# A nanobody against a DUF4031 domain

The target was a DUF4031 domain-containing protein from Gammaproteobacteria, and the sequence used may represent a single domain of it. The site comprised a helix, the loop following it and neighbouring parts of the fold.

Target sequence: MSIYVDNSKVAFKGREWCHMMADTLQELHYFAAKMGVDPRLFHRSASYPHYDITIQMRETMISHGAIIADRRTIIACGKKLKIELALECK

Starting nanobody (VHH): DVQLVESGGGLVQPGGSLRLSCAASGFTISTYVMSWFRQAPGKEREFIGAINWKRGYKYYAVSEKGRFTISRDNSKNTLYLQMNSLRPEDTAVYYCAAERASSSHPSGFDFDYWGQGTLVTVSS

Predicted structure:
């Protein structure tokens, strides 16, 4: 089981944001619960399912075992999550 | 000592409802991430949902699609899972689990405490 954070830096509402993903939706939602991430920050309709997290939270997540993901890992992870999410909706 | 004891499982017909309880002792559930899991025979343990210490945010596995509701009663130190519209594929042993919000152990389902489980069978 692995949690991934990416290297994005998107400025929004005075903060900088990046993305959190995981190998499965179950792991993703569990880690969000553990870290206290607002469930409204989960974006199921984006190109790939993810949570938006602040750069500050990203650093905390890394200290709790999240892995900094490269582009290849993000694409592979995102494809799996998108398939899983589509199956859950049926 | 810490103990989590699930109860409320049993045999129910498809379409029925059950309410599971998880009574905690030895710690205060409102300061922990409290979760429900299930494990069907021959399958890996599956996350159902969680309620965290921070504002009591609730997180659900997408597959539940509003059929299950997590709640807690802090005065009774008890976590609940209300299950509605039950289906045969919901047959499993249901577990509650607890983890400190401040835990710095690696990611994963490596919780501080687990209950013994309660069996739910959905069958006609």
């Amino acid at each position: 089981m692995s949690i991934y954070v990416d290297n994005s830096k998107v400025a929004f509402k005075g903060r900088e944001w990046c993305h959190m993903m995981a190998d499965t939706l179950q792991e993703l939602h569990y880690f969000a619960a553990k870290m206290g991430v607002d469930p409204r920050l989960f974006h199921r309709s984006a190109s790939y399912p993810h949570y938006d997290i602040t750069i500050q939270m990203r650093e905390t997540m890394i200290s709790h075992g999240a892995i900094i993901a490269d582009r290849r890992t993000i694409i592979a992870c995102g494809k799996k999550l998108k398939i899983e999410l589509a199956l859950e909706c049926k | 000592d810490v103990q989590l004891v699930e109860s409320g499982g049993g045999l129910v017909q498809p379409g029925g409802s059950l309410r599971l309880s998880c009574a905690a002792s030895g710690f205060t559930i409102s300061t922990y991430v409290m979760s429900w899991f299930r494990q069907a025979p021959g399958k890996e343990r599956e996350f159902i949902g969680a309620i965290n210490w921070k504002r009591g945010y609730k997180y659900y596995a997408v597959s539940e699609k509003g059929r299950f509701t997590i709640s807690r009663d802090n005065s009774k130190n008890t976590l609940y899972l209300q299950m509605n519209s039950l289906r045969p594929e919901d047959t499993a042993v249901y577990y509650c689990a607890a983890e400190r919000a401040s835990s710095s152990h690696p990611s994963g389902f490596d919780f501080d405490y687990w209950g013994q489980g309660t069996l739910v069978t959905v069958s006609s």

All structures and binding outcomes described here were predicted computationally, and none was measured. Residues are numbered sequentially along each chain, without an antibody numbering scheme. Each design was made from, and compared with, the best one so far, called the reference.

## 1. Ser103Asn

Ser103, in the binder's CDR3, only grazed target Lys34 and His64. With asparagine there, predicted binding was essentially unchanged, and the starting design remained the reference. Asn103 merely brushed Lys34, suggesting that neither polar side chain contributed much.

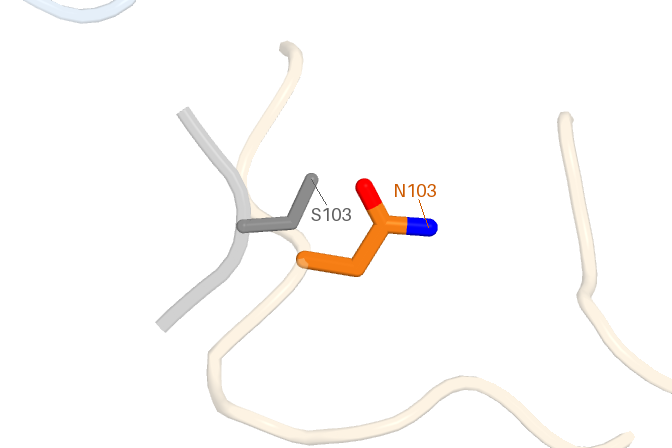
Ser103Asn, with the old side chain gray and the new one orange; target residues, blue in other close-ups, are too distant to appear. Here and below, any dashes link polar atoms that lie close in one sampled model; the text counts only contacts that most of the models share.

## 2. Tyr57Leu

Tyr57 of CDR2 lay against Asp38 and Pro39 in the target loop. The leucine design ranked about level with the reference and was not kept. Leu57 touched only Pro39, and binder Phe47 lost target His29, but binder Arg55 formed a salt bridge with Asp38 that may have compensated.

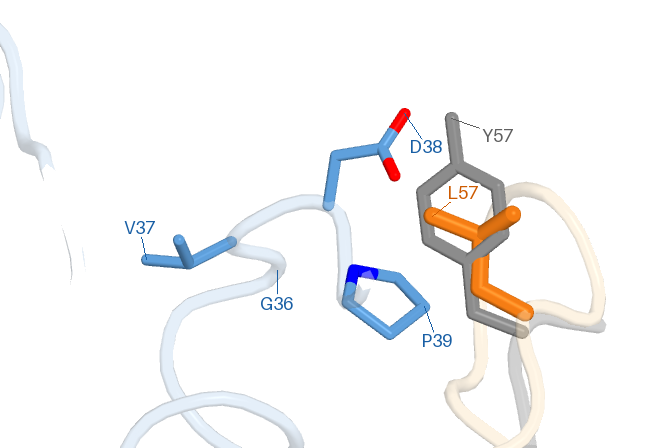
Tyr57Leu beside target Gly36, Val37, Asp38 and Pro39.

## 3. Tyr59Trp

In CDR2, Tyr59 rested on target Ala32, Ala33 and Pro39 and hydrogen-bonded to the backbone of Val37. Tryptophan reduced predicted binding, so the reference stood. The complex could not be modelled reliably, but the larger ring, lacking a hydroxyl, probably could not reproduce tyrosine's fit.

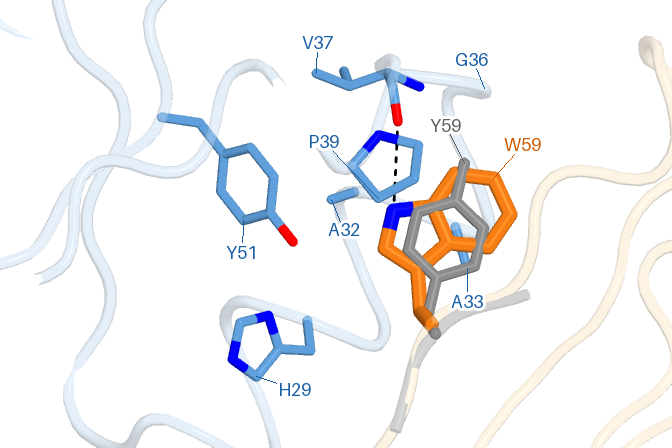
Tyr59Trp among target residues including Ala32, Ala33, Val37 and Pro39.

## 4. Pro106Ala

Pro106 of CDR3 made only marginal contact with target His64. The alanine design ranked higher and became the reference.

Ala106 settled against target Ile3, Phe31 and Gly65 and formed a backbone-to-backbone hydrogen bond with His64. Proline has no amide hydrogen and restricts the chain, so its removal plausibly allowed both the bond and a closer approach. Elsewhere, binder Val33 gained target Tyr30 and Lys34, binder Tyr57 gained target Gly36, and binder Phe47 lost target His29.

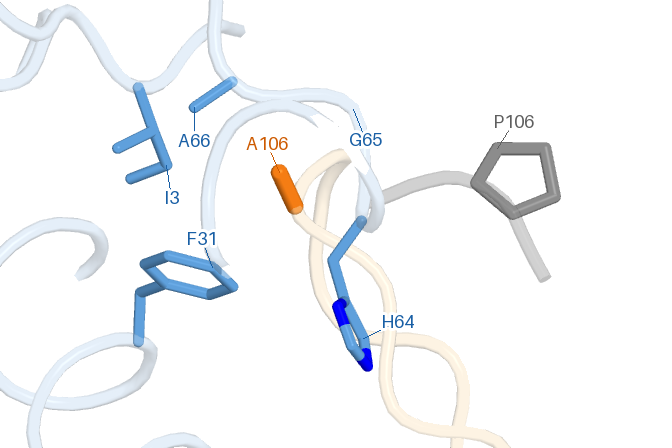
Pro106Ala near target Ile3, Phe31, His64 and Gly65, with the old binder superimposed on the new pose.

## 5. Ala106Leu

Leucine replaced the CDR3 alanine lying against target Ile3, Phe31 and Gly65. This design was predicted to bind worse, and alanine stayed. Leu106 kept Ile3, Phe31 and the His64 bond and reached target Lys34 and Met35, but left Gly65. Binder Val33 and Tyr57 lost their recent gains, suggesting that the added bulk unseated other parts of the interface.

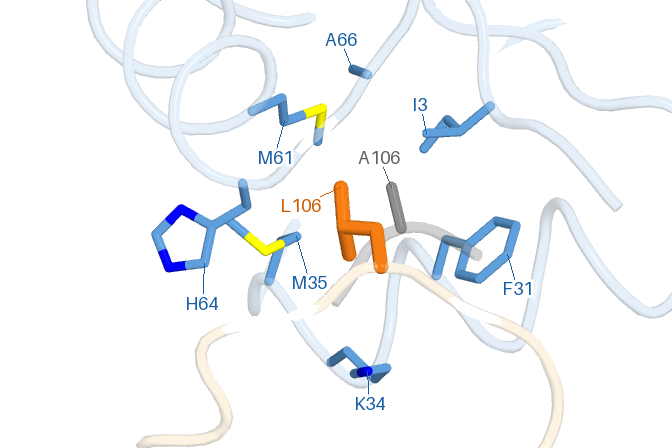
Ala106Leu with target residues including Ile3, Phe31, Lys34, Met35 and His64.

## 6. Ser104Arg and His105Ser

Both CDR3 residues met target Lys34, Ser104 through packing and His105 through a backbone hydrogen bond. Together the mutations improved predicted binding, and both were carried forward. Arg104 lay along target Met35 and His64, while Ser105 preserved the backbone bond. Arginine's longer reach may have helped, although this comparison could not separate the two effects.

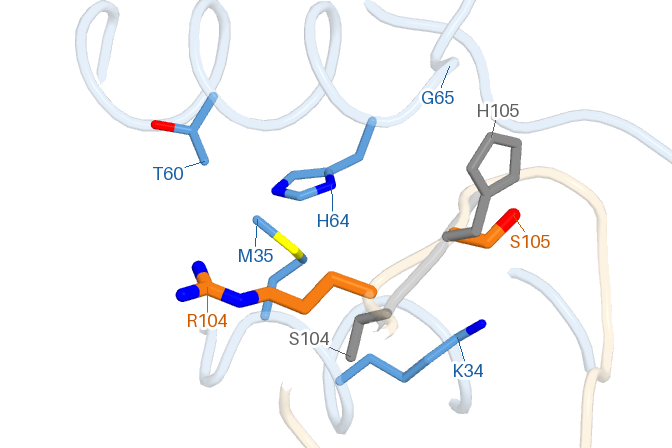
Ser104Arg and His105Ser near target Lys34, Met35 and His64.

## 7. Tyr57Leu

In the current reference, Tyr57 of CDR2 spanned the target loop from Gly36 to Pro39. Leucine now gave a poorer predicted binder and was set aside. It touched only Pro39, although binder Val62 gained target Arg44 and binder Phe109 gained target Glu27. Compared with design 2, there was more loop contact to lose and no new Arg55 salt bridge, which may explain the different result.

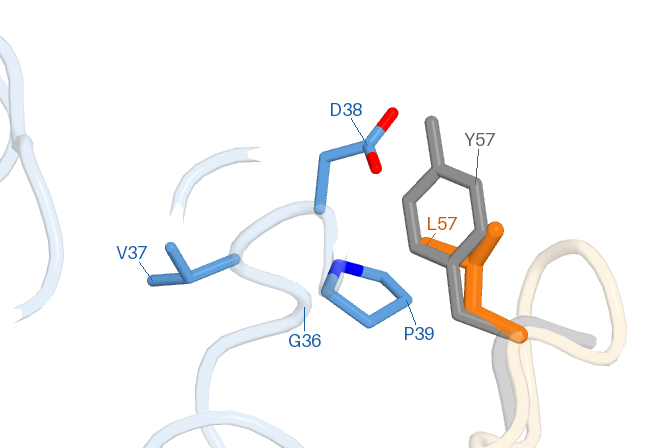
Tyr57Leu against the target loop from Gly36 to Pro39.

## 8. Phe109Met

Phe109 of CDR3 contacted Gln26 and Tyr30 on the target helix. Methionine left predicted binding about the same, and the reference was retained. Met109 kept both contacts and added target Glu27, so a flexible hydrophobic chain apparently could stand in for the ring.

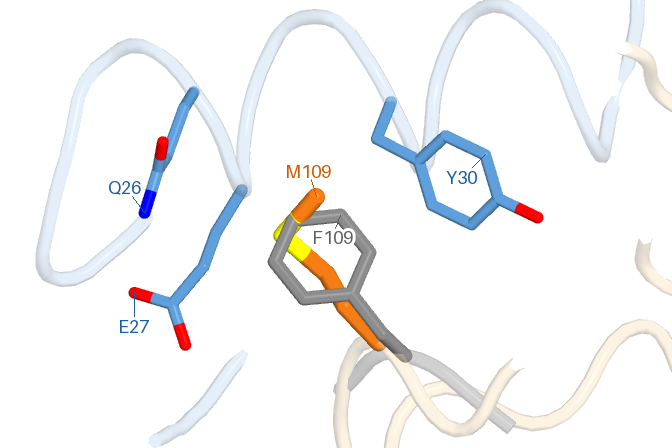
Phe109Met beside target Gln26, Glu27 and Tyr30.

## 9. Glu99Asp

Glu99 of CDR3 lay against target Tyr30 and Lys34, hydrogen-bonding to the first and forming a salt bridge with the second. The aspartate design ranked far lower and was dropped.

Asp99 kept both polar interactions but lost the packing. Binder Val33 also lost target Tyr30, binder Tyr57 lost target Gly36, and binder Tyr59 lost a hydrogen bond to the backbone of target Ala32. Holding the same partners with a chain one methylene shorter may have pulled the interface out of alignment.

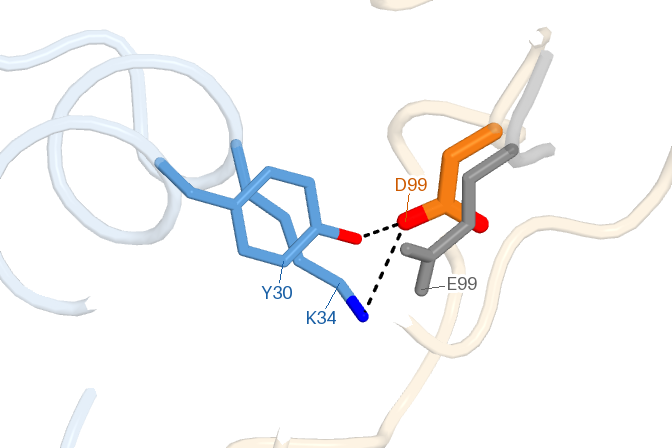
Glu99Asp with target Tyr30 and Lys34.

## 10. Asn52Tyr

Asn52 of CDR2 hydrogen-bonded to the backbone of target Ala33. Predicted binding was greatly reduced with tyrosine, so asparagine stayed. No dependable pose emerged; a bulky ring probably lacked room where the small amide had approached the target's main chain.

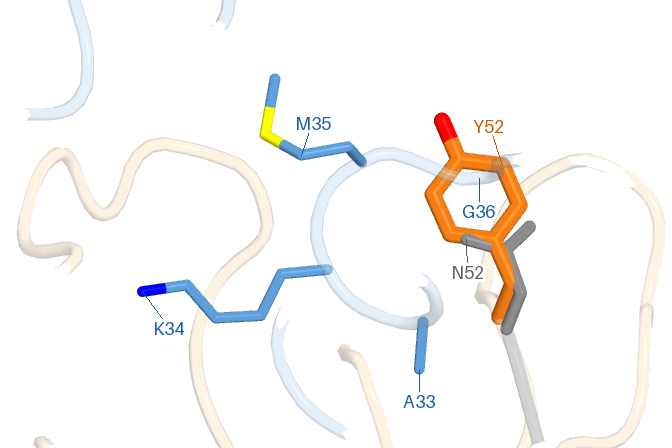
Asn52Tyr near target Ala33, Lys34, Met35 and Gly36.

## 11. Tyr59Arg

Tyr59 of CDR2 now touched target Ala32, Ala33, Val37 and Pro39, with hydrogen bonds to the Ala32 and Val37 backbones. Arginine made a much poorer predicted binder and was not adopted.

Arg59 still touched Pro39 but bonded to target His29 and Tyr51 instead. Despite some new contacts elsewhere, binder Tyr57 lost target Val37 and Asp38, and binder Lys65 lost target Cys89. The new bonds apparently could not replace a ring seated at the junction of helix and loop.

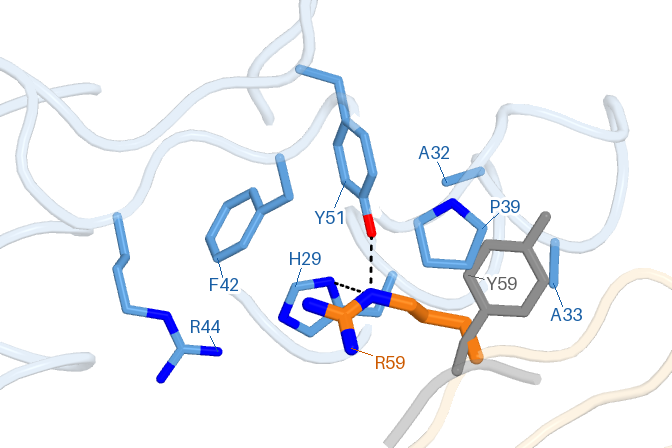
Tyr59Arg among target residues including His29, Ala32, Pro39 and Tyr51.

## 12. Ser35Glu

Ser35 of CDR1 was in only faint contact with target Tyr30. The glutamate design was predicted to bind far worse and was discarded. Its placement on the target was uncertain, so contacts gave no explanation. One possibility is that a longer, charged chain could not be accommodated beside Tyr30.

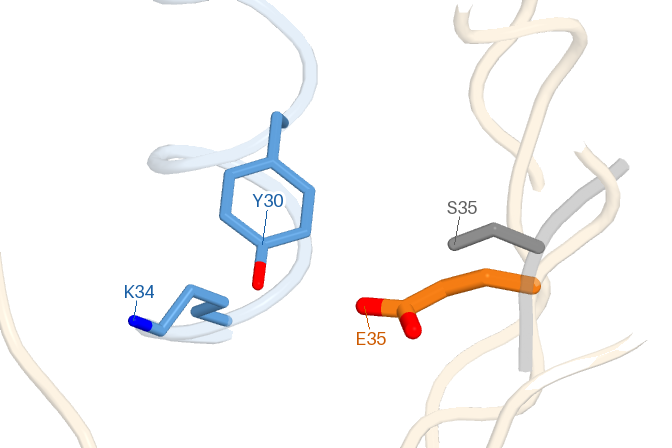
Ser35Glu near target Tyr30 and Lys34.

## 13. Asn52Glu and Tyr59Met

These CDR2 residues both hydrogen-bonded to the target backbone, Asn52 at Ala33 and Tyr59 at Ala32 and Val37. The double mutant ranked far lower, leaving the reference in place, and could not be positioned with confidence. Neither new side chain normally donates a hydrogen bond, a plausible cause, though each mutation's share was unknown.

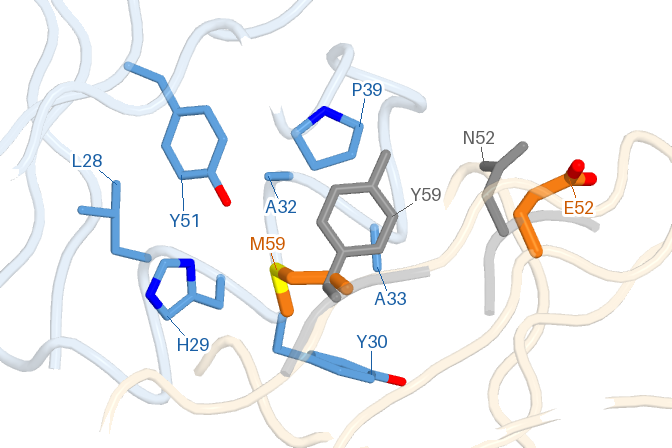
Asn52Glu and Tyr59Met, overlaid on the reference pose, near target Ala32, Ala33 and Pro39.

## 14. Ala106Val

Ala106 of CDR3 nestled among target Ile3, Phe31, Gly65 and Ala66 and bonded to the His64 backbone. Predicted binding was reduced with valine, and alanine was retained.

Val106 touched only His64 and Gly65, without the backbone bond. Binder Val33 and Gly108 lost interactions with target Lys34, and binder Arg104 lost target Met35. Taken with proline and leucine, this suggested a recess best suited to a very small side chain.

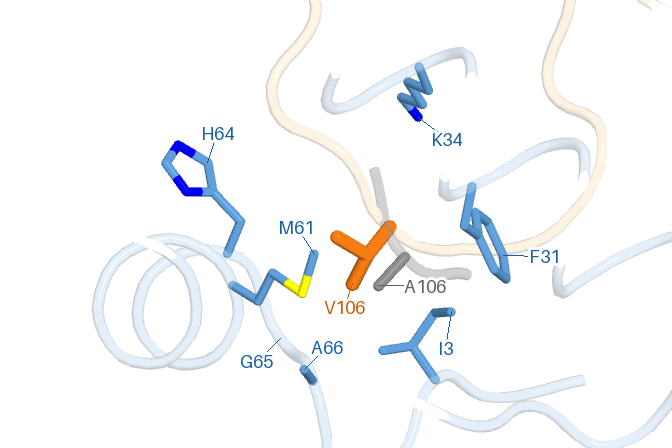
Ala106Val with target residues including Ile3, Phe31, His64, Gly65 and Ala66.

## 15. Arg55His

Arg55 of CDR2 had no consistent partner on the target. Histidine made no appreciable difference to predicted binding and was not carried forward. His55 touched target Gly36, a contact that seemed too peripheral to matter.

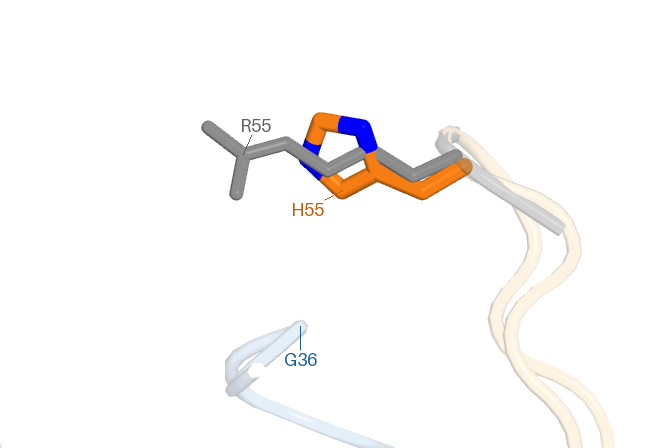
Arg55His beside target Gly36.

## 16. Tyr59Asp and Ser103Thr

Tyr59 of CDR2 bridged target Ala32 and Val37, while Ser103 of CDR3 just skimmed target His64. Predicted binding was sharply reduced, and neither mutation was kept. No trustworthy pose was obtained. Loss of the tyrosine seemed the likelier cause, given designs 1, 3 and 11, but it was not isolated here.

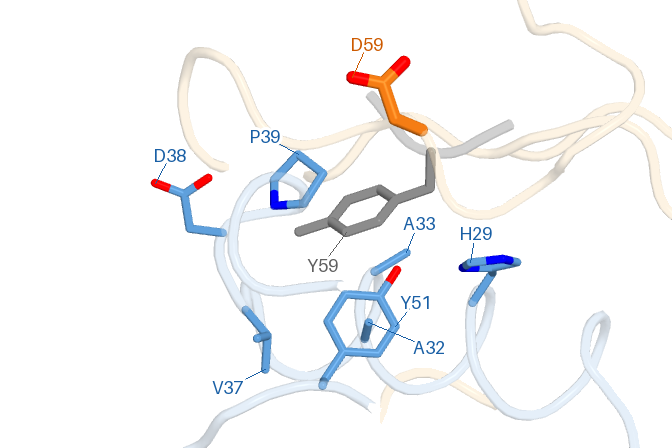
Tyr59Asp, overlaid on the reference pose, near target Ala32, Val37, Asp38 and Pro39.

## 17. Val33Ala and Tyr59Asp

Val33 of CDR1 leaned on target Tyr30 and Lys34, and Tyr59 of CDR2 held the target's helix–loop junction. This pair ranked far below the reference and was dropped. The binding geometry was unresolved. Both mutations removed nonpolar surface, and aspartate would be expected to repel backbone carbonyls, so either could have contributed.

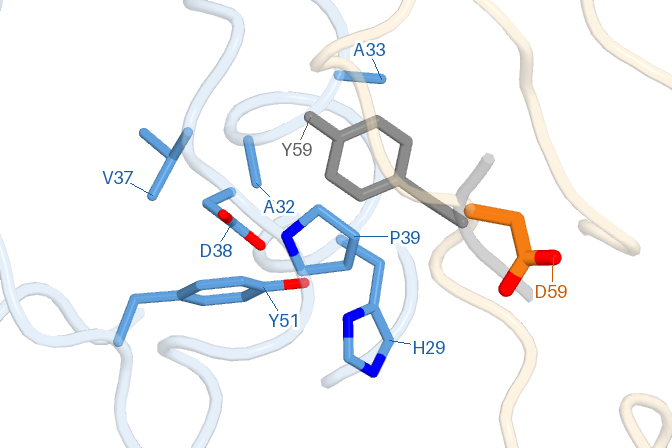
Tyr59Asp in this double mutant, superimposed on the reference pose, with target Ala32, Ala33, Val37 and Pro39.

## 18. Arg104Thr

Arg104 of CDR3 extended over target Met35 and His64. With threonine the design was predicted to bind worse, so arginine remained. Thr104 touched His64 and Lys34 of the target but missed Met35, as serine had, supporting the idea that reach mattered here.

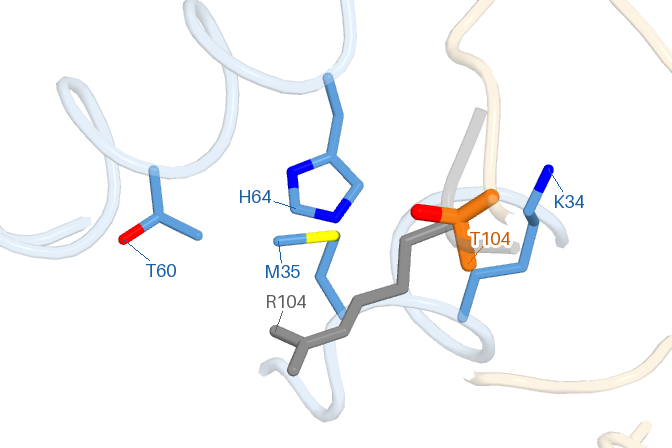
Arg104Thr near target Lys34, Met35, Thr60 and His64.

## 19. Phe111Ile

Phe111 of CDR3 sat against target Tyr30. Isoleucine improved predicted binding, and this design became the reference. Ile111 kept the Tyr30 contact, while neighbouring binder Asp110 gained a salt bridge with target Lys34. The smaller, branched side chain may have let the loop adjust to bring those charges together.

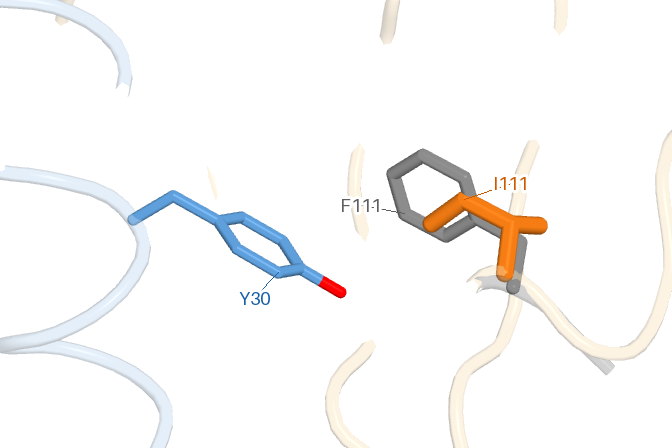
Phe111Ile beside target Tyr30.

## The resulting design

The best design overall was design 19, which carried Ser104Arg, His105Ser, Pro106Ala and Phe111Ile and ranked far higher than the start. Its interface was predicted with confidence.

Final sequence: DVQLVESGGGLVQPGGSLRLSCAASGFTISTYVMSWFRQAPGKEREFIGAINWKRGYKYYAVSEKGRFTISRDNSKNTLYLQMNSLRPEDTAVYYCAAERASSRSASGFDIDYWGQGTLVTVSS

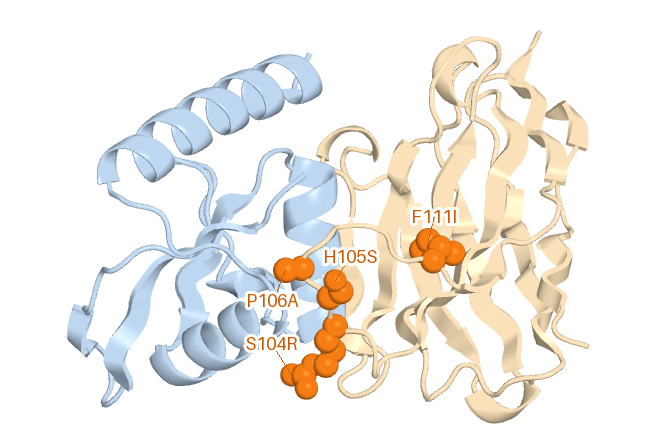
The final complex, with the target pale blue, the binder pale orange and side chains that differ from the start shown as orange spheres.

## What the predictions favored

On the target helix, the predictions favored surrounding Tyr30 with nonpolar side chains and offering Lys34 acidic partners. Binder Glu99 engaged both residues, and its length appeared to matter even when charge was preserved. Val33, Phe109 and Ile111 of the binder flanked Tyr30, with methionine acceptable at 109, while Asp110 paired with Lys34.

At the target's helix–loop junction, the preferred CDR2 residues were a small amide at 52 and tyrosine at 59, both bonding to the target backbone. Tyrosine at 57 covered the loop more fully than leucine. Near target His64, CDR3 did best with alanine at 106 and the long arginine at 104. The single mutations at binder positions 55 and 103 mattered little.

The predictions argued against proline or added bulk at binder position 106, a large ring at 52, glutamate at 35, a shorter acid at 99 and every tested design lacking Tyr59. New local contacts were no guarantee of better predicted binding when they came at the expense of the fit elsewhere.